# A helical minibinder against a Cytophagales anti-sigma factor antagonist

The surface this binder covers on its target, an anti-sigma factor antagonist from Cytophagales, is mostly helical. Methionine, leucine and isoleucine side chains lie among glycines that leave the backbone exposed, with serines, glutamines and glutamates nearby.

Target sequence: MIKIDNHINDDPSYYQLSIGGEVDASSSIHLEEGLKDAMAASKKIIVDLAELEYISSAGLGVFMSIIQDLENEGIQFVIYGMAPKVNEVFEILGLNQLITIKKNKEEALEAIK

Starting binder, 78 residues: SPARRRARRFLRVFIRILRKAFRNGKSQEYLDFLIDQARSFLEDQGLMDEEVEEILDRLREALRNGDEEAIDELLREV

All structures and effects described here come from computational prediction, and none has been measured.

At the start, binder helix 1 lays F10 and V13 against target M64 and I17 against the stretch around target G94, while R16 forms a salt bridge with target E71. Helix 2 brings Q37 to target I92, F41 to target S57 and L93, and Q45 to target S57. Each mutant is built on the working design, the best binder so far. Mutations are always in the binder, and target residues are marked as such.

## Helix 1 and its neighbours on helix 2

When F10Y+N24Q is modeled, the complex is greatly stabilized. The ring at position 10 keeps target M64 but shifts from target L93 toward G61, and F14 comes into contact with target M64 and L93. The longer Q24 preserves the hydrogen bond to target Q97, and K20 gains one to that residue's backbone, although A21 and L34 lose their contacts. Helix 1 may simply sit better, but neither mutation can be credited alone. This mutant becomes the working design.

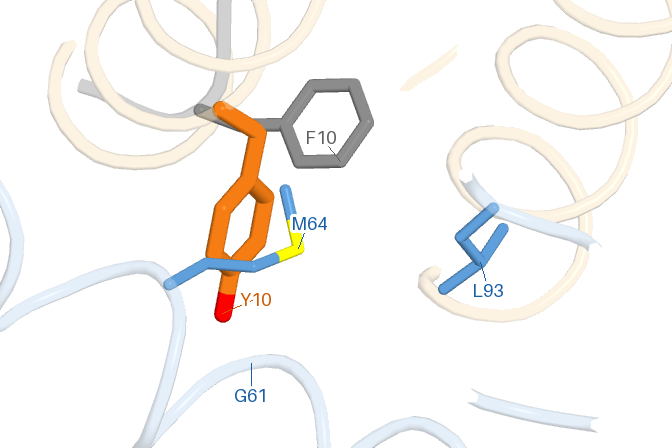
F10Y beside target G61, M64 and L93, with the old side chain gray, the new one orange and target residues blue. These views use one predicted model apiece and draw its polar contacts as dashes; a bond that most other predictions lack is treated as absent in the text.

In terms of predicted binding, A21I+F41H is a step backward from the working design. I21 reaches target Q97, and R9 and R12 find new polar partners. H41, however, trades the phenylalanine's packing against target S57, M64 and L93 for a hydrogen bond to the serine, and F14 also disengages. The polar gains probably cannot repay the lost nonpolar burial.

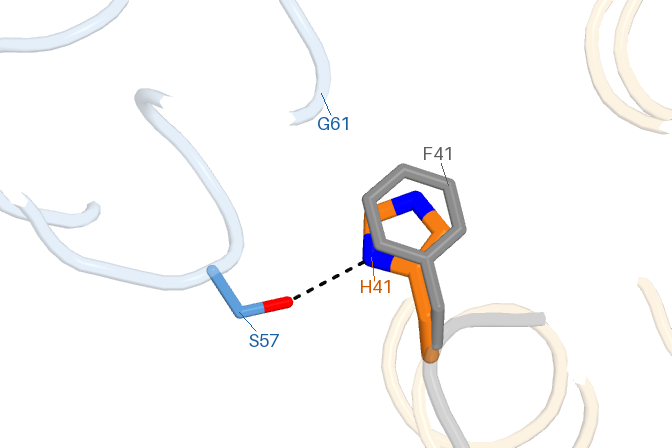
F41H near target S57 and G61, with the old binder laid onto the new pose.

As a variant of the working design, R9K+I17L is predicted to be a weaker binder. K9 gives up the arginine's contact with target S65. L17 retains target G94 and L98 but loses L95 and Q97, and the binder's Q24 hydrogen bond disappears. Leucine matches isoleucine in size, so the position of the branch may matter, though R9K could share the blame.

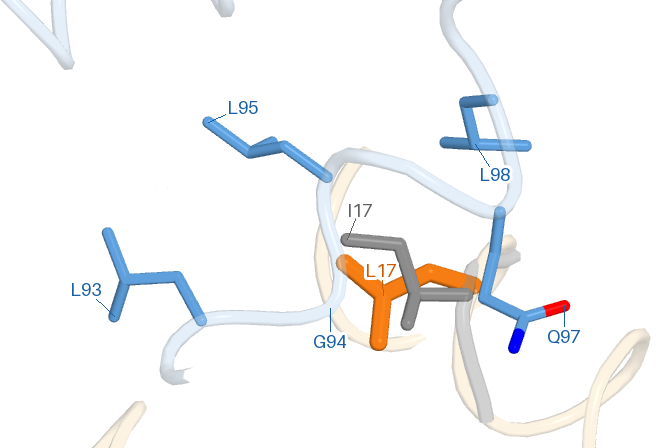
I17L against the target stretch around G94, L95, Q97 and L98.

Once Y10Q+V13M is introduced, the binder is expected to become much weaker. Both original residues lean on target M64, and Y10 also covers target G61. The mutant cannot be placed reliably, so there are no new contacts to interpret. Removing a ring while lengthening its neighbour plausibly spoils the fit around the target methionine.

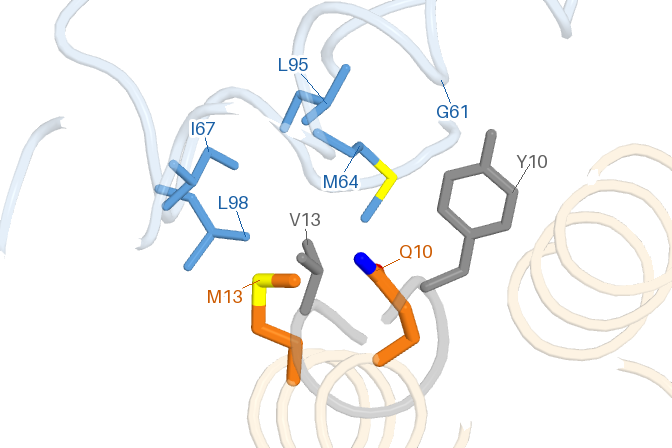
Y10Q and V13M with target G61, M64, I67, L95 and L98.

Modeling F14R+K20R gives a strongly destabilized complex. R20 does what the lysine does at target Q97. R14 still meets target M64, but replaces packing against target L93 with a hydrogen bond to its backbone, and both Y10 and I17 lose part of their footing. Polar bonds appear elsewhere, yet the cost of bringing a charge into a greasy patch likely outweighs them.

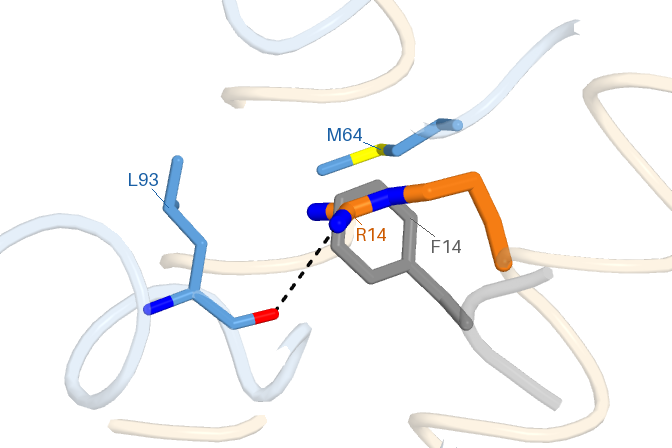
F14R beside target M64 and L93.

For predicted binding, Y10M+I17N is a long step back from the working design. It removes both the ring over target G61 and M64 and the branched hydrocarbon against target G94, L95, Q97 and L98. No trustworthy arrangement of the complex emerges. Asparagine is costly to strip of water and seems ill suited to these leucines, but its effect cannot be separated from that of Y10M.

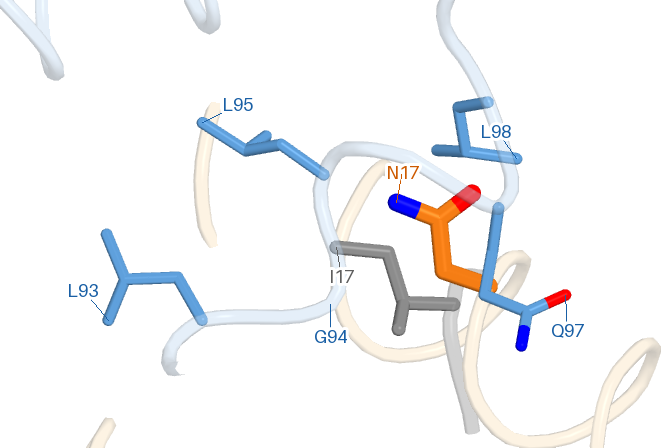
I17N near target G94, L95, Q97 and L98, with the mutant laid onto the earlier design's pose.

The Y10F+Q45E variant is computed to bind far more weakly than the working design. F10 moves back from target G61 to L93, F14 loses target M64 and L93, and Q24 loses its hydrogen bond. E45 still bonds to target S57. This return toward the starting arrangement suggests that tyrosine holds its ring where F14 has room to engage, although the new charge at position 45 may also contribute.

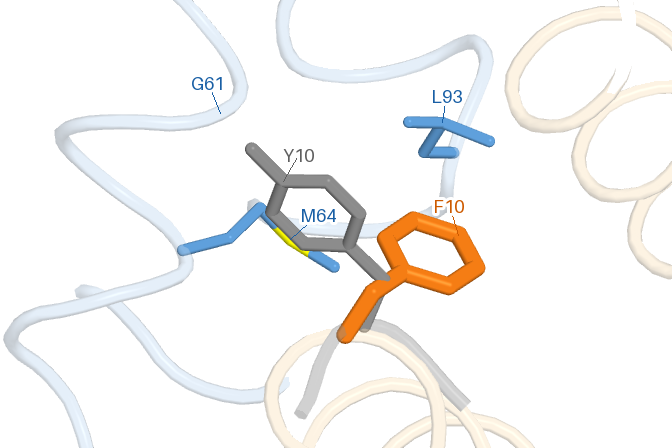
Y10F with target G61, M64 and L93.

With I17Y+F41V in place, predicted binding becomes much weaker. The model finds no dependable docking, so any explanation rests on the old contacts. Tyrosine may be too bulky where I17 approaches the target backbone at G94, and valine is probably too short to span target S57, M64 and L93 as F41 does.

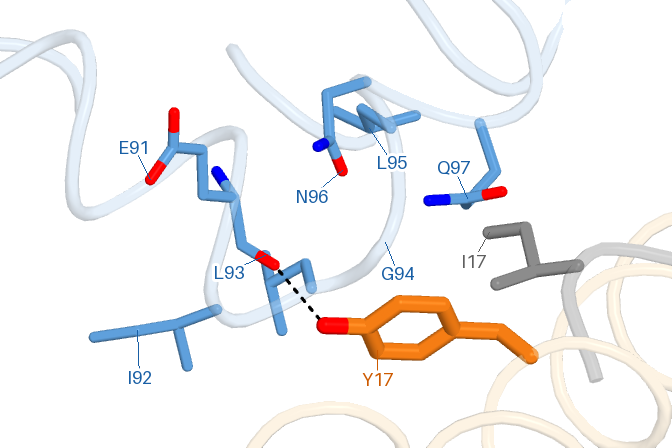
I17Y beside the target segment from E91 to Q97.

## The side chains facing target M64 and L93

When F14V+F41L is modeled, the complex is markedly destabilized. V14 only grazes target M64 and no longer reaches target L93. L41 keeps both of these but loses target S57, while Y10 leaves target M64 and Q45 loses its backbone hydrogen bond. Both replacements are hydrophobic, which suggests that this patch also needs the reach of a ring.

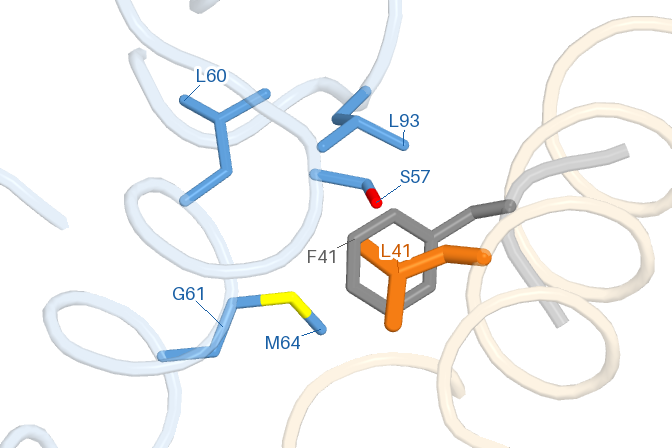
F41L among target S57, L60, G61, M64 and L93.

In terms of computed binding, F14V+A21H falls far behind the working design. V14 again stops short of the phenylalanine's contacts with target M64 and L93. H21 settles against target Q97, but I17 loses its own contact there. The shared F14V is the natural suspect in this mutant and the previous one, though it is not tested alone.

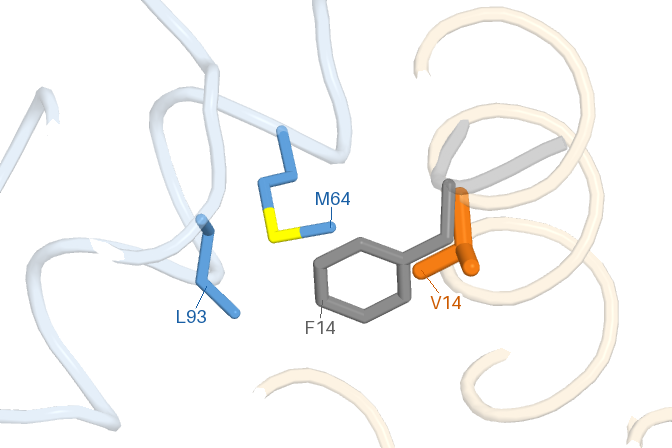
F14V facing target M64 and L93.

## Helix 2 and the periphery

As a variant of the working design, I35V+D72N is predicted to bind about equally well. Neither position, on helix 2 and helix 4 respectively, has a steady target contact before or after. Trimming a methyl group and removing a charge there apparently leave the interface alone, and the mutations are not kept.

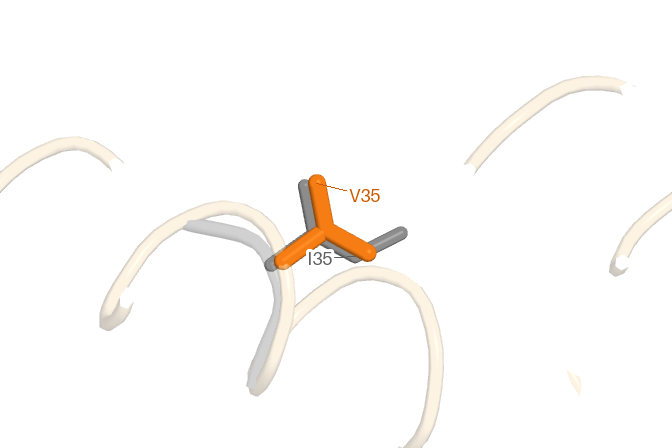
I35V, with no target residue close enough to be drawn.

Once A3D+Y30E is introduced, the modeled binder is neither tighter nor weaker. Position 3 has no stable partner in either form, and E30 gives up only the tyrosine's glancing approach to target E91 and Q97. That ring seems to contribute little, and the working design stays as it is.

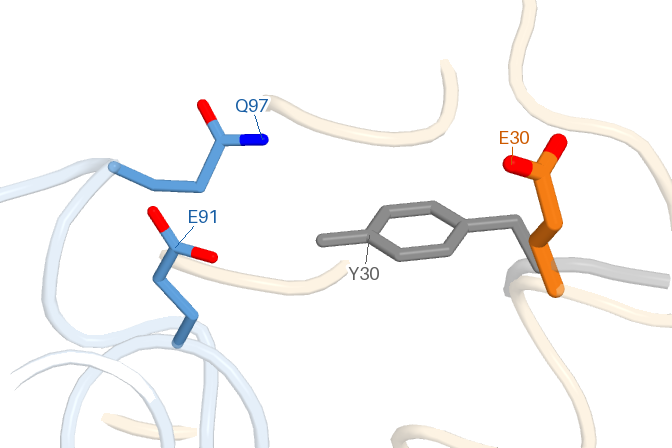
Y30E with target E91 and Q97.

Modeling L42F+Q45M yields a more stable complex. Q45 hydrogen bonds to the backbone of target S57, whereas M45 lies across target S57 and A58, small residues that a flexible nonpolar chain can cover closely. That is the visible change, but F42, which like the leucine has no steady target contact, could help by adjusting the binder's own packing. Both mutations are carried into the working design.

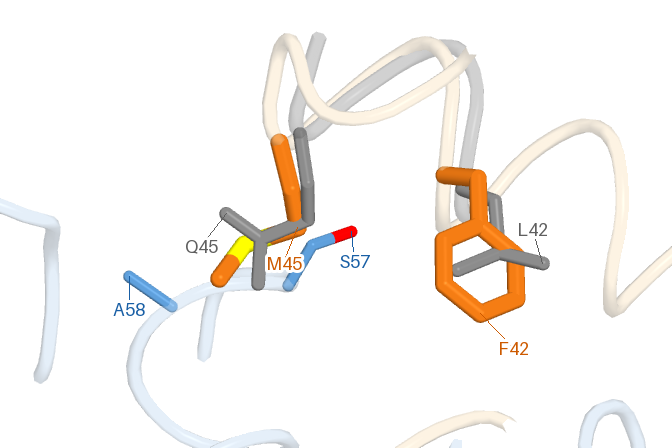
Q45M and L42F with target S57 and A58.

## The amino-terminal half of helix 1

In predicted binding, Y10Q+F14L is a step down from this new working design. Q10 stays against target M64 and hydrogen bonds to target S65 and the G61 backbone. R6 gains polar contacts with target E32 and S65 as R9 lets go of that serine. L14 reaches target M64 but not L93. Once more, added polar bonds appear not to make up for lost aromatic surface.

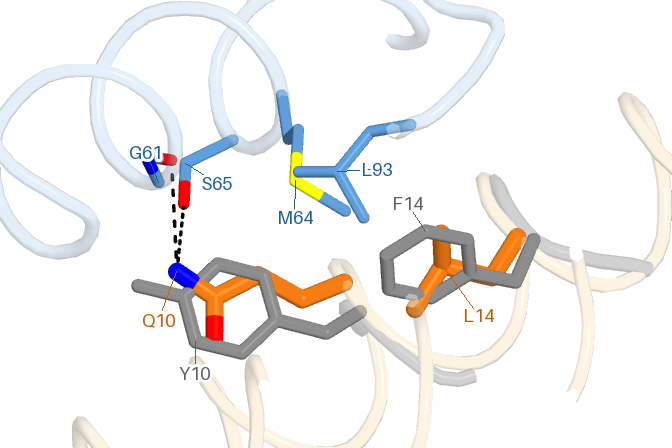
Y10Q and F14L with target G61, M64, S65 and L93.

The P2Y+A3D variant is expected to be about as effective a binder as the working design. These positions at the tip of helix 1 make no lasting contact with the target before or after, so the new ring and charge presumably have nothing to act on. Neither is retained.

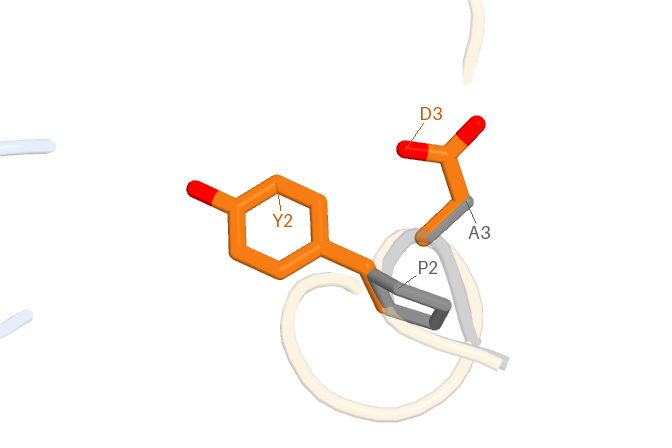
P2Y and A3D, with no target residue near enough to be drawn.

## Helix 2 along target I92 and S57

With Q37N+E53A introduced, predicted binding becomes neither tighter nor weaker. The shorter amide of N37 still rests against target I92, and position 53 on helix 3 stays out of the interface. The glutamine's extra length seems unnecessary, and the working design is unchanged.

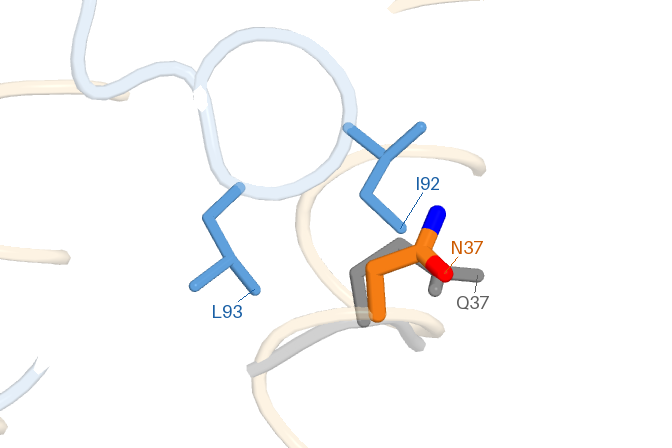
Q37N beside target I92 and L93.

When Y30A+M45E is modeled, the complex is essentially unaffected. A30 loses only marginal contacts. E45 covers target S57 and A58 as methionine does and hydrogen bonds to the serine and to the alanine's backbone, while D44 loses its bond to target S57. The exchange looks roughly even and is not kept. It also hints that Y10F is the more damaging half of Y10F+Q45E, although the backgrounds differ.

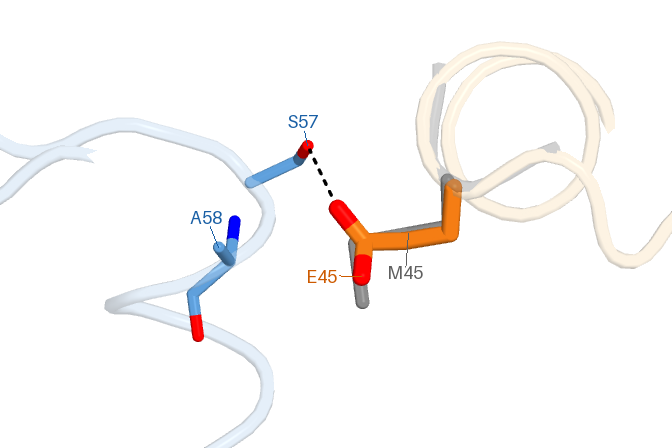
M45E against target S57 and A58.

In terms of modeled binding, Q24D+F41S is a large loss relative to the working design. F41 spans target S57, G61, M64 and L93, whereas serine merely brushes the leucine and probably leaves a gap. Nearby, D44 loses target S57 and M45 loses target A58. At the other end, D24 and K20 make no hydrogen bond to target Q97, though Y30 supplies one.

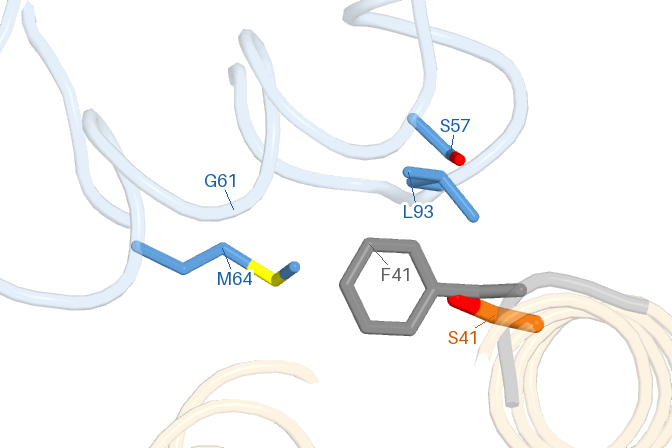
F41S with target S57, G61, M64 and L93.

As a variant of the working design, Q24D+F41Y is predicted to be an equally effective binder. The same rearrangement occurs around target Q97, but Y41 keeps a ring against target S57, M64 and L93 and hydrogen bonds to the target backbone at S57 and G61. This mutant differs from the previous one only at position 41, so the gap between them belongs to tyrosine versus serine. It offers no net gain and is not adopted.

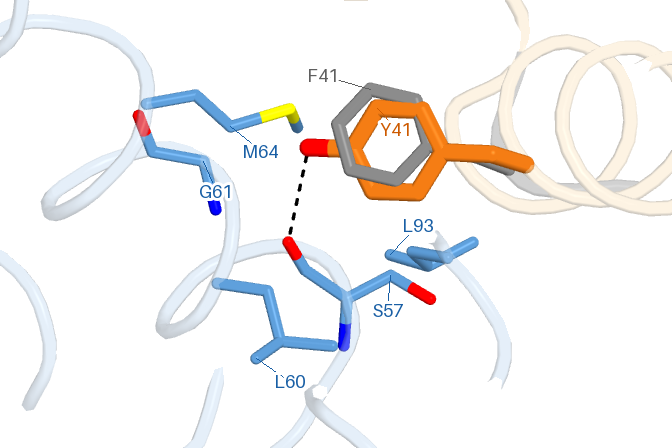
F41Y among target S57, L60, G61, M64 and L93.

## The whole interface

The best design carries F10Y+N24Q+L42F+Q45M. It is predicted to bind far better than the starting binder, with a confidently modeled interface.

Final sequence: SPARRRARRYLRVFIRILRKAFRQGKSQEYLDFLIDQARSFFEDMGLMDEEVEEILDRLREALRNGDEEAIDELLREV

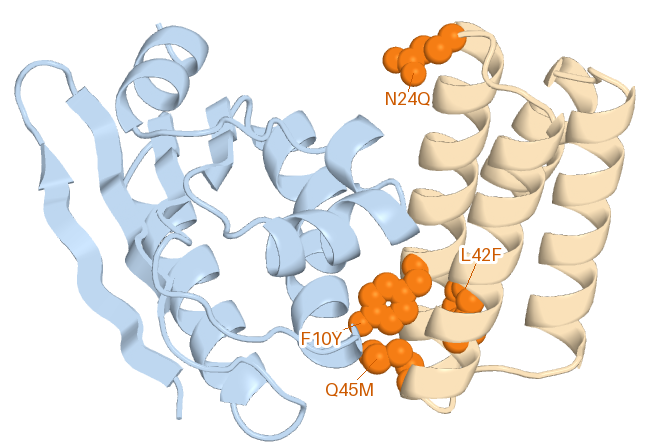
The whole final complex, with the target pale blue, the binder pale orange and side chains that differ from the start as orange spheres.

The predictions favor a cluster of aromatic rings around target M64: tyrosine at binder position 10 over target G61, phenylalanine at 14 reaching target L93, and phenylalanine or tyrosine at 41 stretching across to target S57. Beside them, the favored designs keep a compact valine at 13 and an isoleucine at 17 that fits the target from G94 to L98. Because the mutations come in pairs, most of these preferences are inferences, with the ring at 41 the best supported.

The rim appears more forgiving. Methionine or glutamate at 45 can cover target S57 and A58, and either amide at 37 can meet target I92. K20 and Q24 hydrogen bond to target Q97, though one mutant fares as well without those bonds, and the salt bridge from R16 to target E71 persists untested. The predictions argue against shrinking the central rings, placing a charge at 14, reshaping 17 or trading nonpolar burial for scattered polar bonds, and mutants confined to positions outside the interface bring no computed gain.